# Nanobody variants against ubiquitin-related modifier 1 homolog

The target is ubiquitin-related modifier 1 homolog from Chlamydomonadales.

Target sequence: MVKVKIEFSGGLELLFGNQKQHDVDVPVQEGKQLTAGHLIAWTRDNMLRERPELFVKGHTVRPGILVLINECDWELSGATESTISDGDVVVFISTLHGG

Starting nanobody (VHH), numbered sequentially rather than by an antibody scheme: QGQLVESGGGLVQPGGSLRLSCADAGDLFGKRNSAWYRQAPGKERELVARIEPSGGIVYADFVKGRFTISRDNAKSTLYLQMNSLKPEDTAMYYCARIQRGPQLVLYWGQGTRVTVSA

Here is the predicted structure of the unmutated complex.
């Protein structure tokens, strides 16, 4: 299990029961690391309530969603291949609505 | 809570240059992520460039070395130097910052229009 704090903003929280912050325990196979891509798929399958096209496209987030890992743009650590460690904070922000 | 005010847009011929500015009255300028986004008619808003407090910079693939993001912390101003402009760069350009309140929030300005046409 990897403990992750997930935060949704920019209207994405509406797809997740209108709750902005979630403390989750993500199952990971022994000897494997959690990647951001795995977290996205797990979040889609276990937390997303509706309209998956507004959160995911293919194996990543929909274009227009910003992803931060510990307040750093995930592109700086490998995007979907970024490693997610115990206690990390992952933020998803929809940019289509601003503010 | 500061305002974001973009300027420097205009009409330019292909191959030309523009320098966009964003006055950011936020009290934590330079200590949060700042970015430029753009939105062409009929397209989704897309990242152009982002600069982290650490100095880490991300550019969209379409930039290909043509644009440079920078900031002046003393003036609380974010810049985008755009060179070798192409018609496909025509869009509304937005300054954005990420700020922590109860959660991280992305703030936008009103945008400045860039038109690249012969």
């Amino acid at each position: 299990m990897v403990k992750v704090k997930i935060e949704f903003s920019g209207g994405l929280e509406l797809l997740f029961g209108n709750q902005k912050q979630h403390d989750v325990d993500v199952p990971v196979q022994e000897g494997k690391q959690l990647t951001a891509g795995h977290l996205i798929a797990w979040t889609r399958d276990n937390m997303l309530r509706e309209r998956p096209e507004l959160f995911v496209k293919g194996h990543t987030v929909r274009p227009g969603i910003l992803v931060l890992i510990n307040e750093c743009d995930w592109e700086l650590s490998g995007a979907t291949e970024s490693t997610i460690s115990d206690g990390d904070v992952v933020v998803f922000i929809s940019t289509l609505h601003g503010g | 809570q500061g305002q974001l005010v973009e300027s420097g847009g205009g009409l330019v011929q292909p191959g030309g240059s523009l320098r966009l500015s964003c006055a950011d009255a936020g009290d934590l300028f330079g200590k949060r992520n700042s970015a430029w986004y753009r939105q062409a008619p009929g397209k989704e808003r897309e990242l152009v460039a982002r600069i982290e407090p650490s100095g880490g910079i991300v550019y969209a693939d379409f930039v290909k070395g043509r644009f440079t993001i920078s900031r002046d912390n003393a003036k609380s101003t974010l810049y985008l130097q755009m060179n070798s402009l192409k018609p496909e760069d025509t869009a509304m350009y937005y300054c954005a910052r990420i700020q922590r309140g109860p959660q991280l929030v992305l703030y936008w300005g009103q945008g400045t229009r860039v038109t690249v046409s012969a």

Every structure and outcome here is a computed prediction, and none has been tested by experiment.

## Round 1: P102E

Problem. In the binder's CDR3 loop, P102 makes a backbone hydrogen bond to target Q21. How does glutamate here compare with the starting design?

Solution. It is strongly disfavored by the calculation, and the start remains the running best. The variant cannot be placed reliably on the target, so its contacts are unknown. One possibility is that the added negative charge is repelled by target E7 and E71, which this loop approaches.

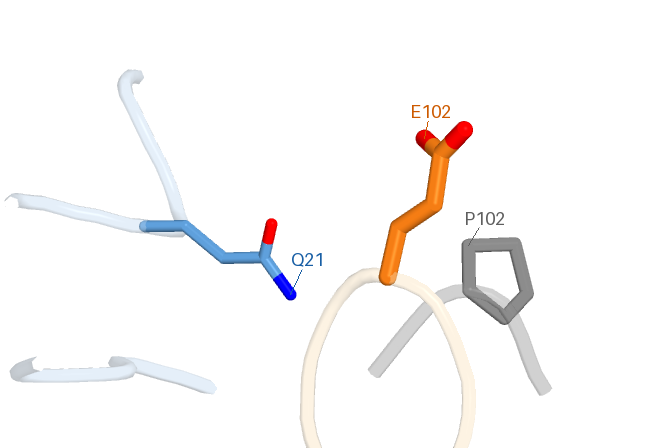
P102E laid onto the earlier design's pose beside target Q21, with the old side chain gray, the new one orange and target residues blue. The close-ups each come from a single predicted structure, whose polar contacts are dashed; only those that persist from model to model count as bonds in the text.

## Round 2: V105S

Problem. Binder V105, in CDR3, only grazes target S9 and G99. What happens with a small, polar serine?

Solution. Predicted binding is improved, and V105S joins the running best. Serine itself just brushes target S9 and I93. Elsewhere, binder E44 gains a salt bridge to target R62, and binder L106 settles against target L66 and I93. Binder N33 loses its hydrogen bond to the target E71 backbone, and binder Q103 leaves target E7. The benefit may therefore be indirect, through a shift in how the loop sits.

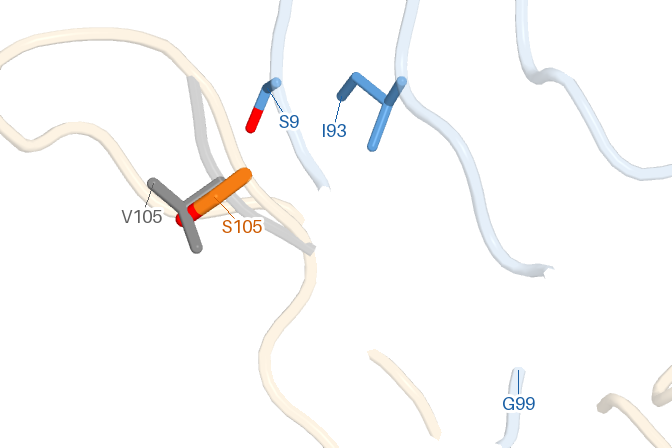
V105S with target S9, I93 and G99.

## Round 3: I98L

Problem. In the running best, CDR3 residue I98 makes only glancing contact with the target's hydrophobic L66, L68 and I93. Does its isomer leucine make a difference?

Solution. Leucine comes out ahead in the prediction and is carried forward. It rests against target L68, although binder L106 loses its contact with target I93. Moving the side chain's branch one carbon farther from the backbone probably gives a closer fit to this patch.

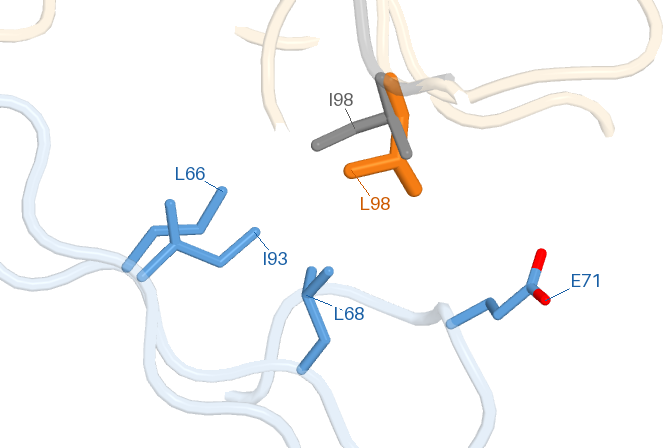
I98L with target L66, L68, E71 and I93.

## Round 4: G56A

Problem. G56, in the binder's CDR2, lies just within reach of L76 on a target helix. What does adding a methyl group do?

Solution. Predicted binding is essentially unchanged, and the running best keeps glycine. Alanine does lean on target L76, but so small a hydrophobic contact may be worth little.

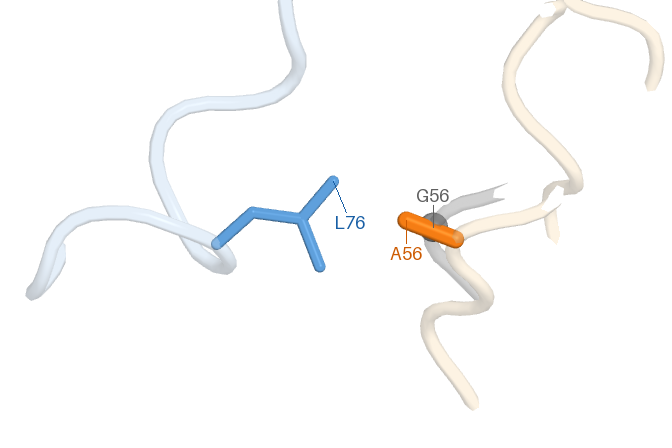
G56A with target L76.

## Round 5: Q103V

Problem. Q103, in the binder's CDR3, hydrogen-bonds to target K20 and the target F8 backbone, and lies against target S9 and K20. How does valine, whose side chain cannot hydrogen-bond, fare?

Solution. The replacement is predicted to be advantageous and enters the running best. Valine gives up those hydrogen bonds and nestles against target E7, K20 and Q21. Binder L104 gains a backbone hydrogen bond to target E7, and binder L106 regains target I93. A nonpolar side chain that prefers an extended backbone may both cover the carbon portions of its neighbors and align the loop with the target strand.

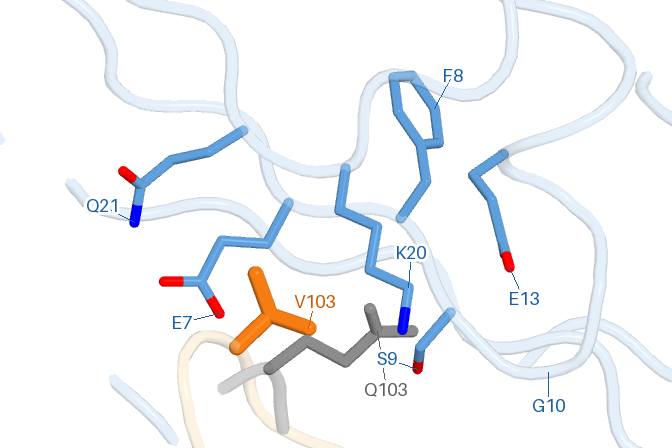
Q103V with target E7, F8, S9, G10, E13, K20 and Q21.

## Round 6: V103G

Problem. Binder V103 now touches target E7, K20 and Q21. What follows when glycine removes the side chain?

Solution. Predicted binding is reduced, so valine stays. Glycine retains only a faint contact with target E7, and binder L106 slips off target I93. Lost packing and a more flexible loop are both plausible causes.

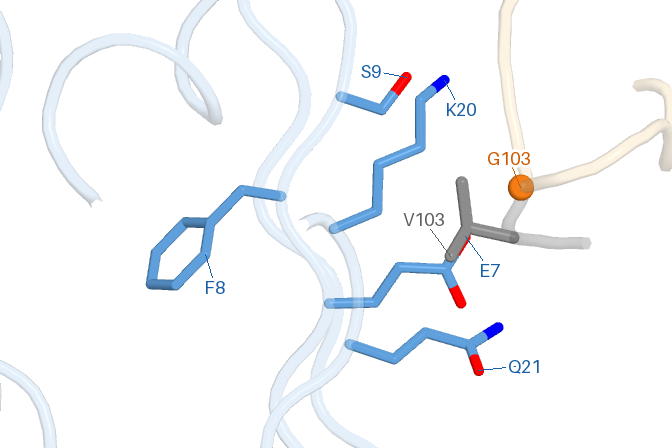
V103G with target E7, F8, S9, K20 and Q21.

## Round 7: V58W

Problem. In the binder's CDR2, V58 sits against target D73 and the helical residues E75 and L76. How does the much larger tryptophan compare?

Solution. It comes out far behind in the prediction and is dropped. Tryptophan finds no consistent contact with the target, and binder L104 takes over from binder L98 against target L68. The ring is probably too large for the space valine fills, so it forfeits those contacts and may disturb the wider fit.

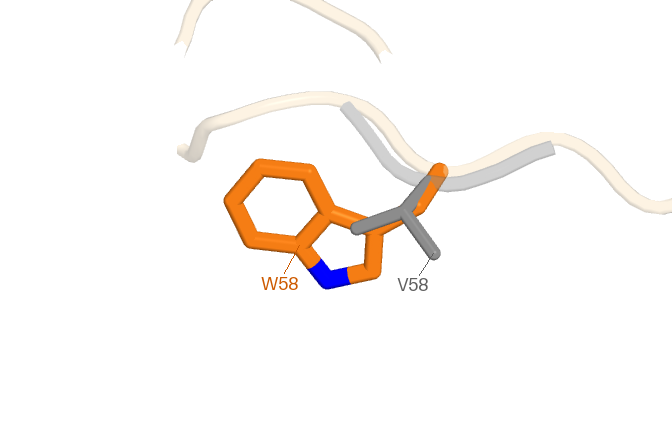
V58W, with the old binder laid onto the new pose and no target residue near enough to draw.

## Round 8: R32K

Problem. R32, in the binder's CDR1, forms a salt bridge with target E71. What is the effect of lysine?

Solution. Lysine is predicted to be tolerated, without a clear gain, so arginine stays. K32 makes the same salt bridge, while binder R100 loses its bridge to target E71 and binder P102 its hydrogen bond to target Q21. Either positive side chain seems able to serve here.

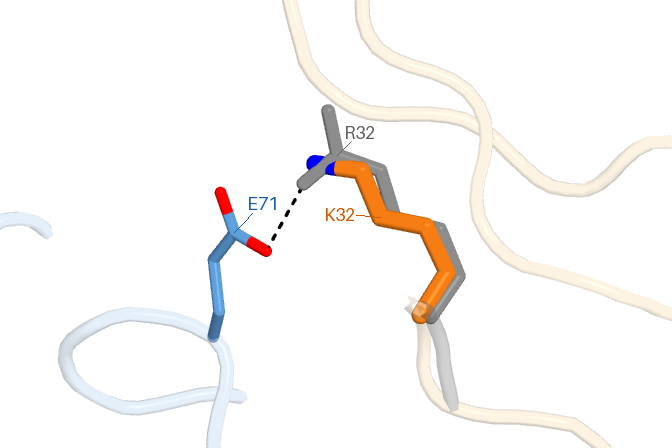
R32K with target E71.

## Round 9: R100H

Problem. Binder R100, in CDR3, makes salt bridges to target E7 and E71. How does the shorter, mostly neutral histidine do?

Solution. The two come out about level in the prediction, and the running best is retained. Histidine lies against target E71 and hydrogen-bonds to it. Binder R32 loses its bridge to that glutamate, and binder P102 its bond to target Q21. The new contacts may compensate, or these salt bridges may contribute little in the first place.

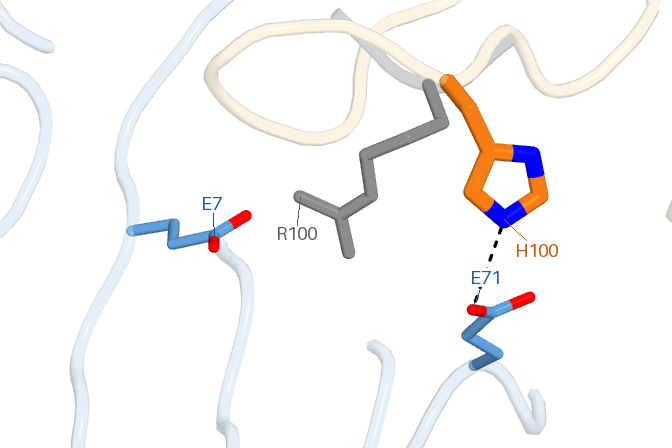
R100H with target E7 and E71.

## Round 10: E52Y

Problem. E52, in the binder's CDR2, touches target C72 and L76 and hydrogen-bonds to the backbone of target D73. What does tyrosine do here?

Solution. It is predicted to be severely damaging, and glutamate is kept. Tyrosine contacts and hydrogen-bonds to target D73, but abandons C72 and L76. Binder R50 loses its packing with target L66 and D73, and binder V58 with target D73, while binder L104 gains target L68. The bulky ring likely displaces its neighbors from the target surface.

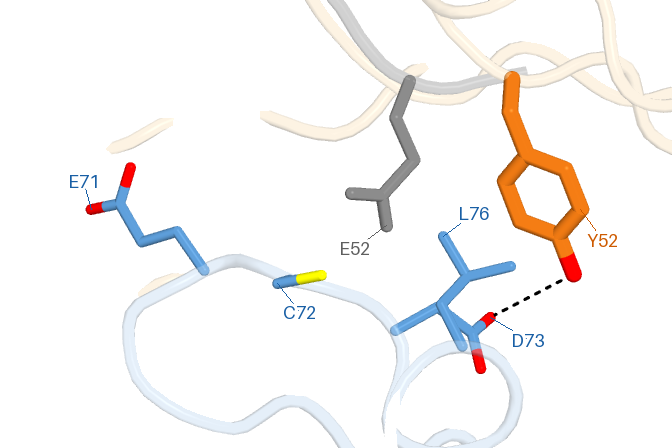
E52Y with target E71, C72, D73 and L76.

## Round 11: V58Y

Problem. Binder V58 meets target D73, E75 and L76. How does tyrosine, an aromatic residue with a polar tip, fare in its place?

Solution. Tyrosine is disfavored by the calculation and is not adopted. It keeps contact only with target E75. As with tryptophan, a ring seems to fit beside this helix less well than compact valine, though the penalty is smaller here.

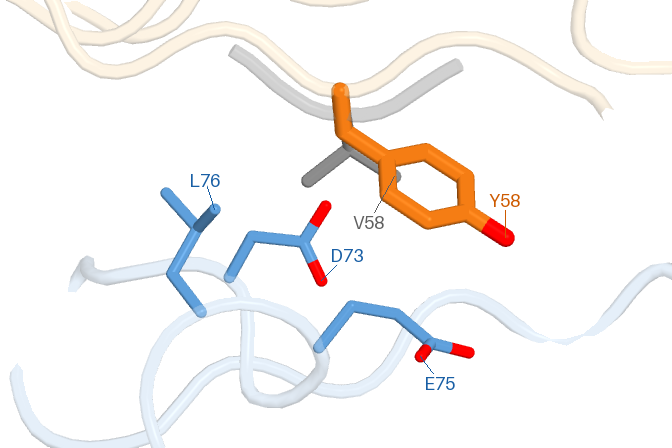
V58Y with target D73, E75 and L76.

## Round 12: V103T

Problem. Binder V103 rests against target E7, K20 and Q21. Threonine has nearly the same shape, with a hydroxyl in place of one methyl. What is the result?

Solution. Threonine comes out behind in the prediction, leaving valine in place. It touches the same target residues, so the contacts do not explain the difference. Partly shielding a hydroxyl from water without giving it a hydrogen-bond partner could be the cost.

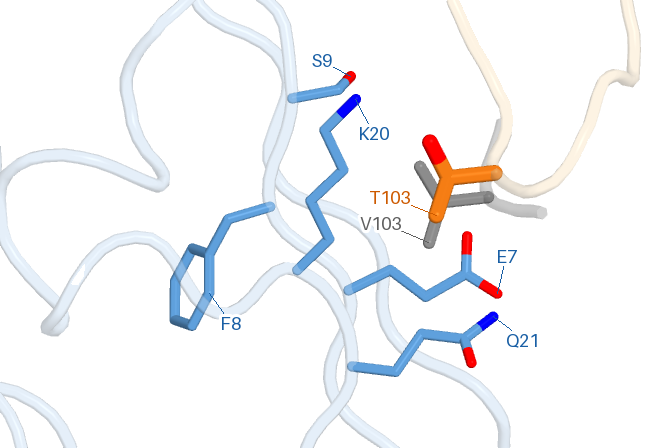
V103T with target E7, F8, S9, K20 and Q21.

## Round 13: P102R

Problem. The backbone of binder P102 hydrogen-bonds to target Q21. What happens with a long, positively charged arginine?

Solution. Predicted binding is about unchanged, and proline stays. Arginine loses the hydrogen bond and only skims target E7 and Q21. Neither that bond nor the proline ring appears essential, which suggests that negative charge was the trouble with P102E, although that replacement was made in an earlier design.

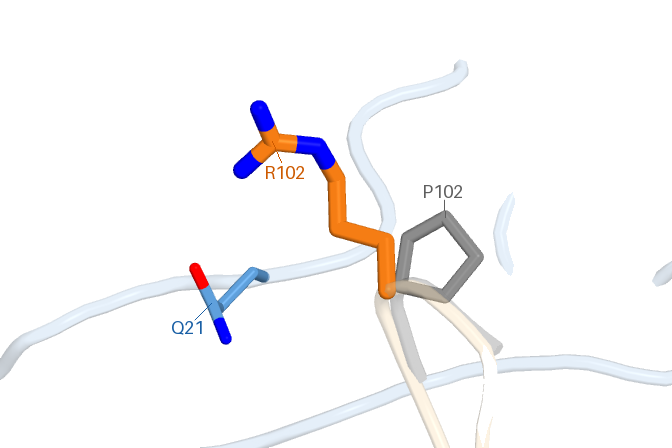
P102R with target Q21.

## Round 14: I57V

Problem. Binder I57, in CDR2, has a marginal contact with target L76. Does shortening it to valine matter?

Solution. The calculation favors neither, so isoleucine remains. Valine's contact with target L76 is just as marginal, and the missing carbon probably contributes little to the interface.

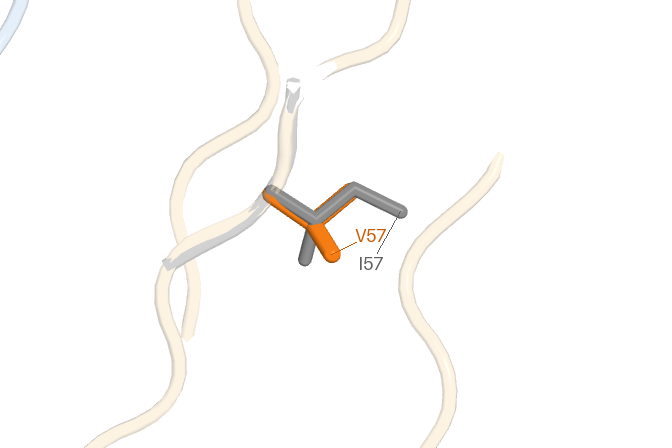
I57V, with no target residue close enough to be shown.

## Round 15: L104K

Problem. In the binder's CDR3, L104 makes backbone hydrogen bonds to target strand residues E7 and S9, and lies against target E71 and V91. How does lysine fare near these glutamates?

Solution. Predicted binding is sharply reduced, and leucine is retained. No dependable arrangement of the complex emerges, so there are no new contacts to read. A likely explanation is that the site beside target V91 needs a nonpolar group, despite the acidic residues nearby.

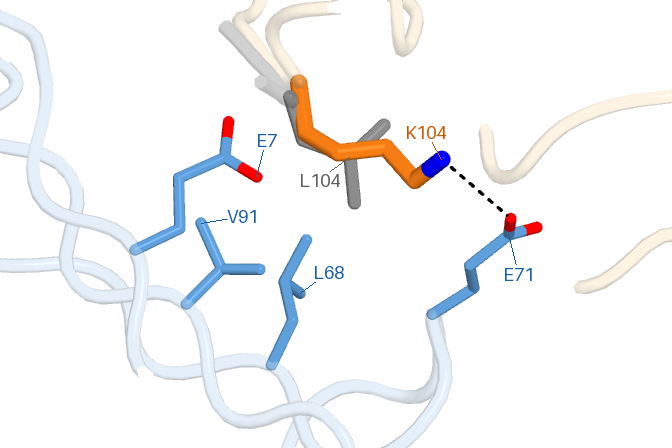
L104K with target E7, L68, E71 and V91.

## Round 16: L104E

Problem. Binder L104, bonded to target E7 and S9 and touching target E71 and V91, now becomes glutamate. What does a negative charge do?

Solution. This too is heavily disfavored by the calculation and is discarded. Again the binder's position on the target is uncertain. Since both charges fare badly, the shared cause is probably burial of a charge where leucine made hydrophobic contact, perhaps compounded here by repulsion from target E7 and E71.

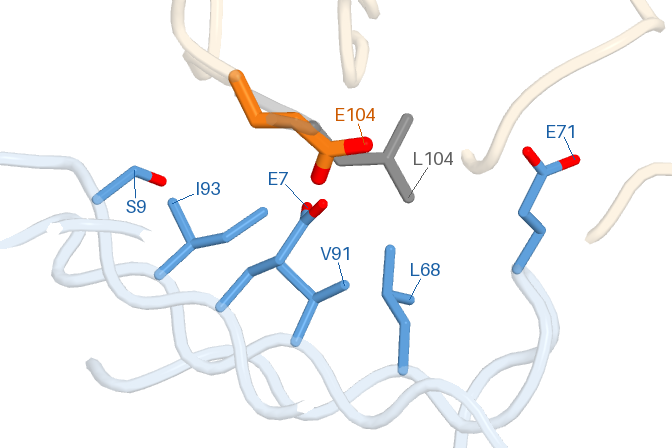
L104E with target E7, S9, L68, E71, V91 and I93.

## Round 17: R50H

Problem. R50, in the binder's CDR2, stretches along target L66 and D73 and forms a salt bridge with the latter. How does histidine compare?

Solution. The replacement is predicted to be damaging, so arginine stays. Histidine still touches target D73, but a hydrogen bond replaces the salt bridge and target L66 is no longer reached. Arginine's length and charge may both matter, and this variant does not separate them.

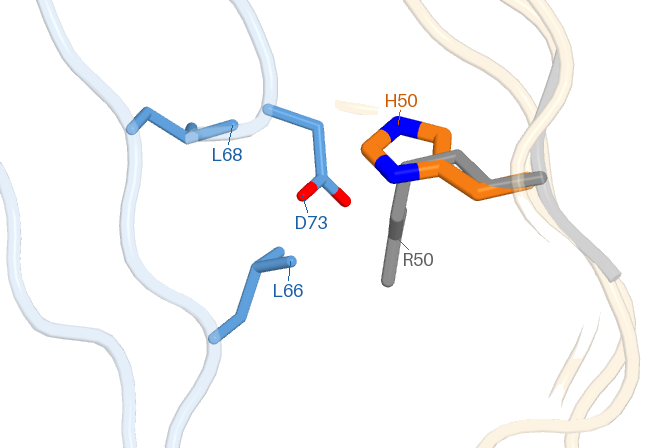
R50H with target L66, L68 and D73.

## Round 18: E52N

Problem. Binder E52 contacts target C72 and L76 and hydrogen-bonds to the target D73 backbone. What does the shorter, neutral asparagine do in this acidic region?

Solution. It falls behind in the prediction and is not kept. Asparagine loses the hydrogen bond and holds only a slight contact with target L76, while binder V58 parts from target D73. Glutamate's reach apparently outweighs any benefit of removing its charge.

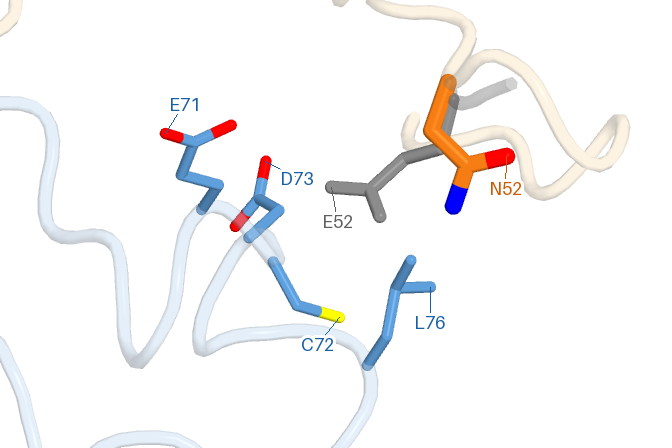
E52N with target E71, C72, D73 and L76.

## Round 19: L104T

Problem. Binder L104 combines backbone bonds to target E7 and S9 with packing against target E71 and V91. What about the smaller, uncharged threonine?

Solution. Predicted binding is reduced, though less than with either charged residue, and leucine stays. Threonine preserves the backbone bonds and the contact with target V91. It no longer meets target E71, and binder R100 loses its salt bridge to target E7. Leucine's larger nonpolar side chain seems to add something that backbone pairing alone cannot supply.

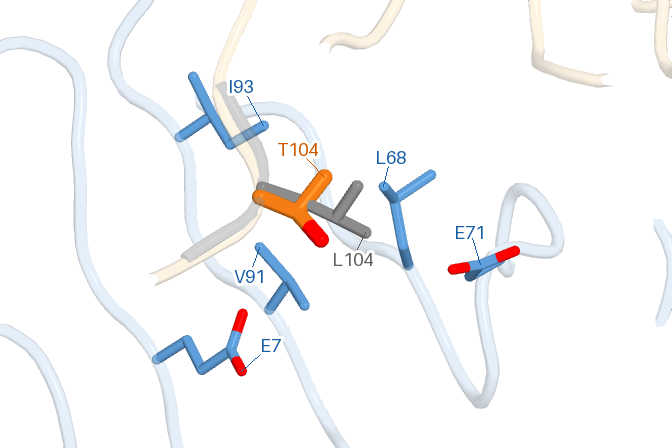
L104T with target E7, L68, E71, V91 and I93.

## The resulting design: V105S + I98L + Q103V

The best design overall carries three CDR3 replacements. It comes out far ahead of the start in the prediction, and its interface is modelled with confidence.

Final sequence: QGQLVESGGGLVQPGGSLRLSCADAGDLFGKRNSAWYRQAPGKERELVARIEPSGGIVYADFVKGRFTISRDNAKSTLYLQMNSLKPEDTAMYYCARLQRGPVLSLYWGQGTRVTVSA

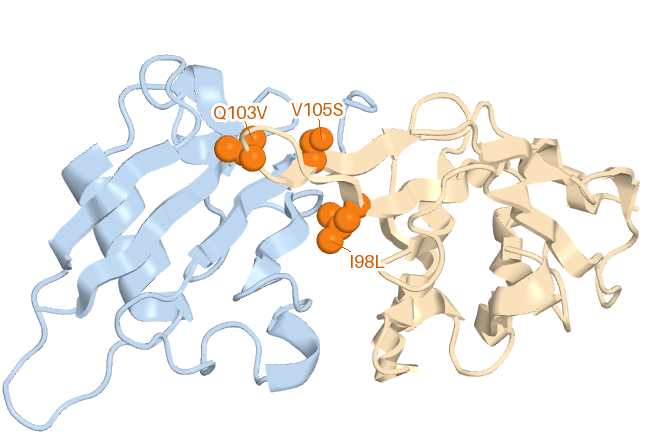
The whole final complex, with the target pale blue, the binder pale orange and the side chains changed by V105S + I98L + Q103V as orange spheres.

## What this target wants from a binder

The predictions favor a CDR3 that lies along the target's strands. Binder L104 is central, with backbone bonds to target E7 and S9 and a nonpolar side chain against target E71 and V91. Around it, the preferred residues are valine at 103, leucine at 98 against target L68, and serine rather than valine at 105. Binder L106 covers target L66 and I93, and framework residues Y37, E44, R45 and W108 meet the target's C-terminal tail, though none of these five was varied.

In CDR2, the calculation favors long side chains at 50 and 52 and a compact one at 58. Arginine at 50 bridges to target D73, glutamate at 52 reaches that residue's backbone, and valine at 58 fits against target E75 and L76. There is more freedom at binder positions 32, 56, 57 and 100, where the single replacement tried at each is predicted to be tolerated, as is arginine at 102.

For predicted binding, the binder changes most worth avoiding are either charge at 104, glutamate at 102, tyrosine at 52 and tryptophan at 58. Smaller but clear penalties come with tyrosine at 58, histidine at 50, asparagine at 52, threonine at 104, and glycine or threonine at 103.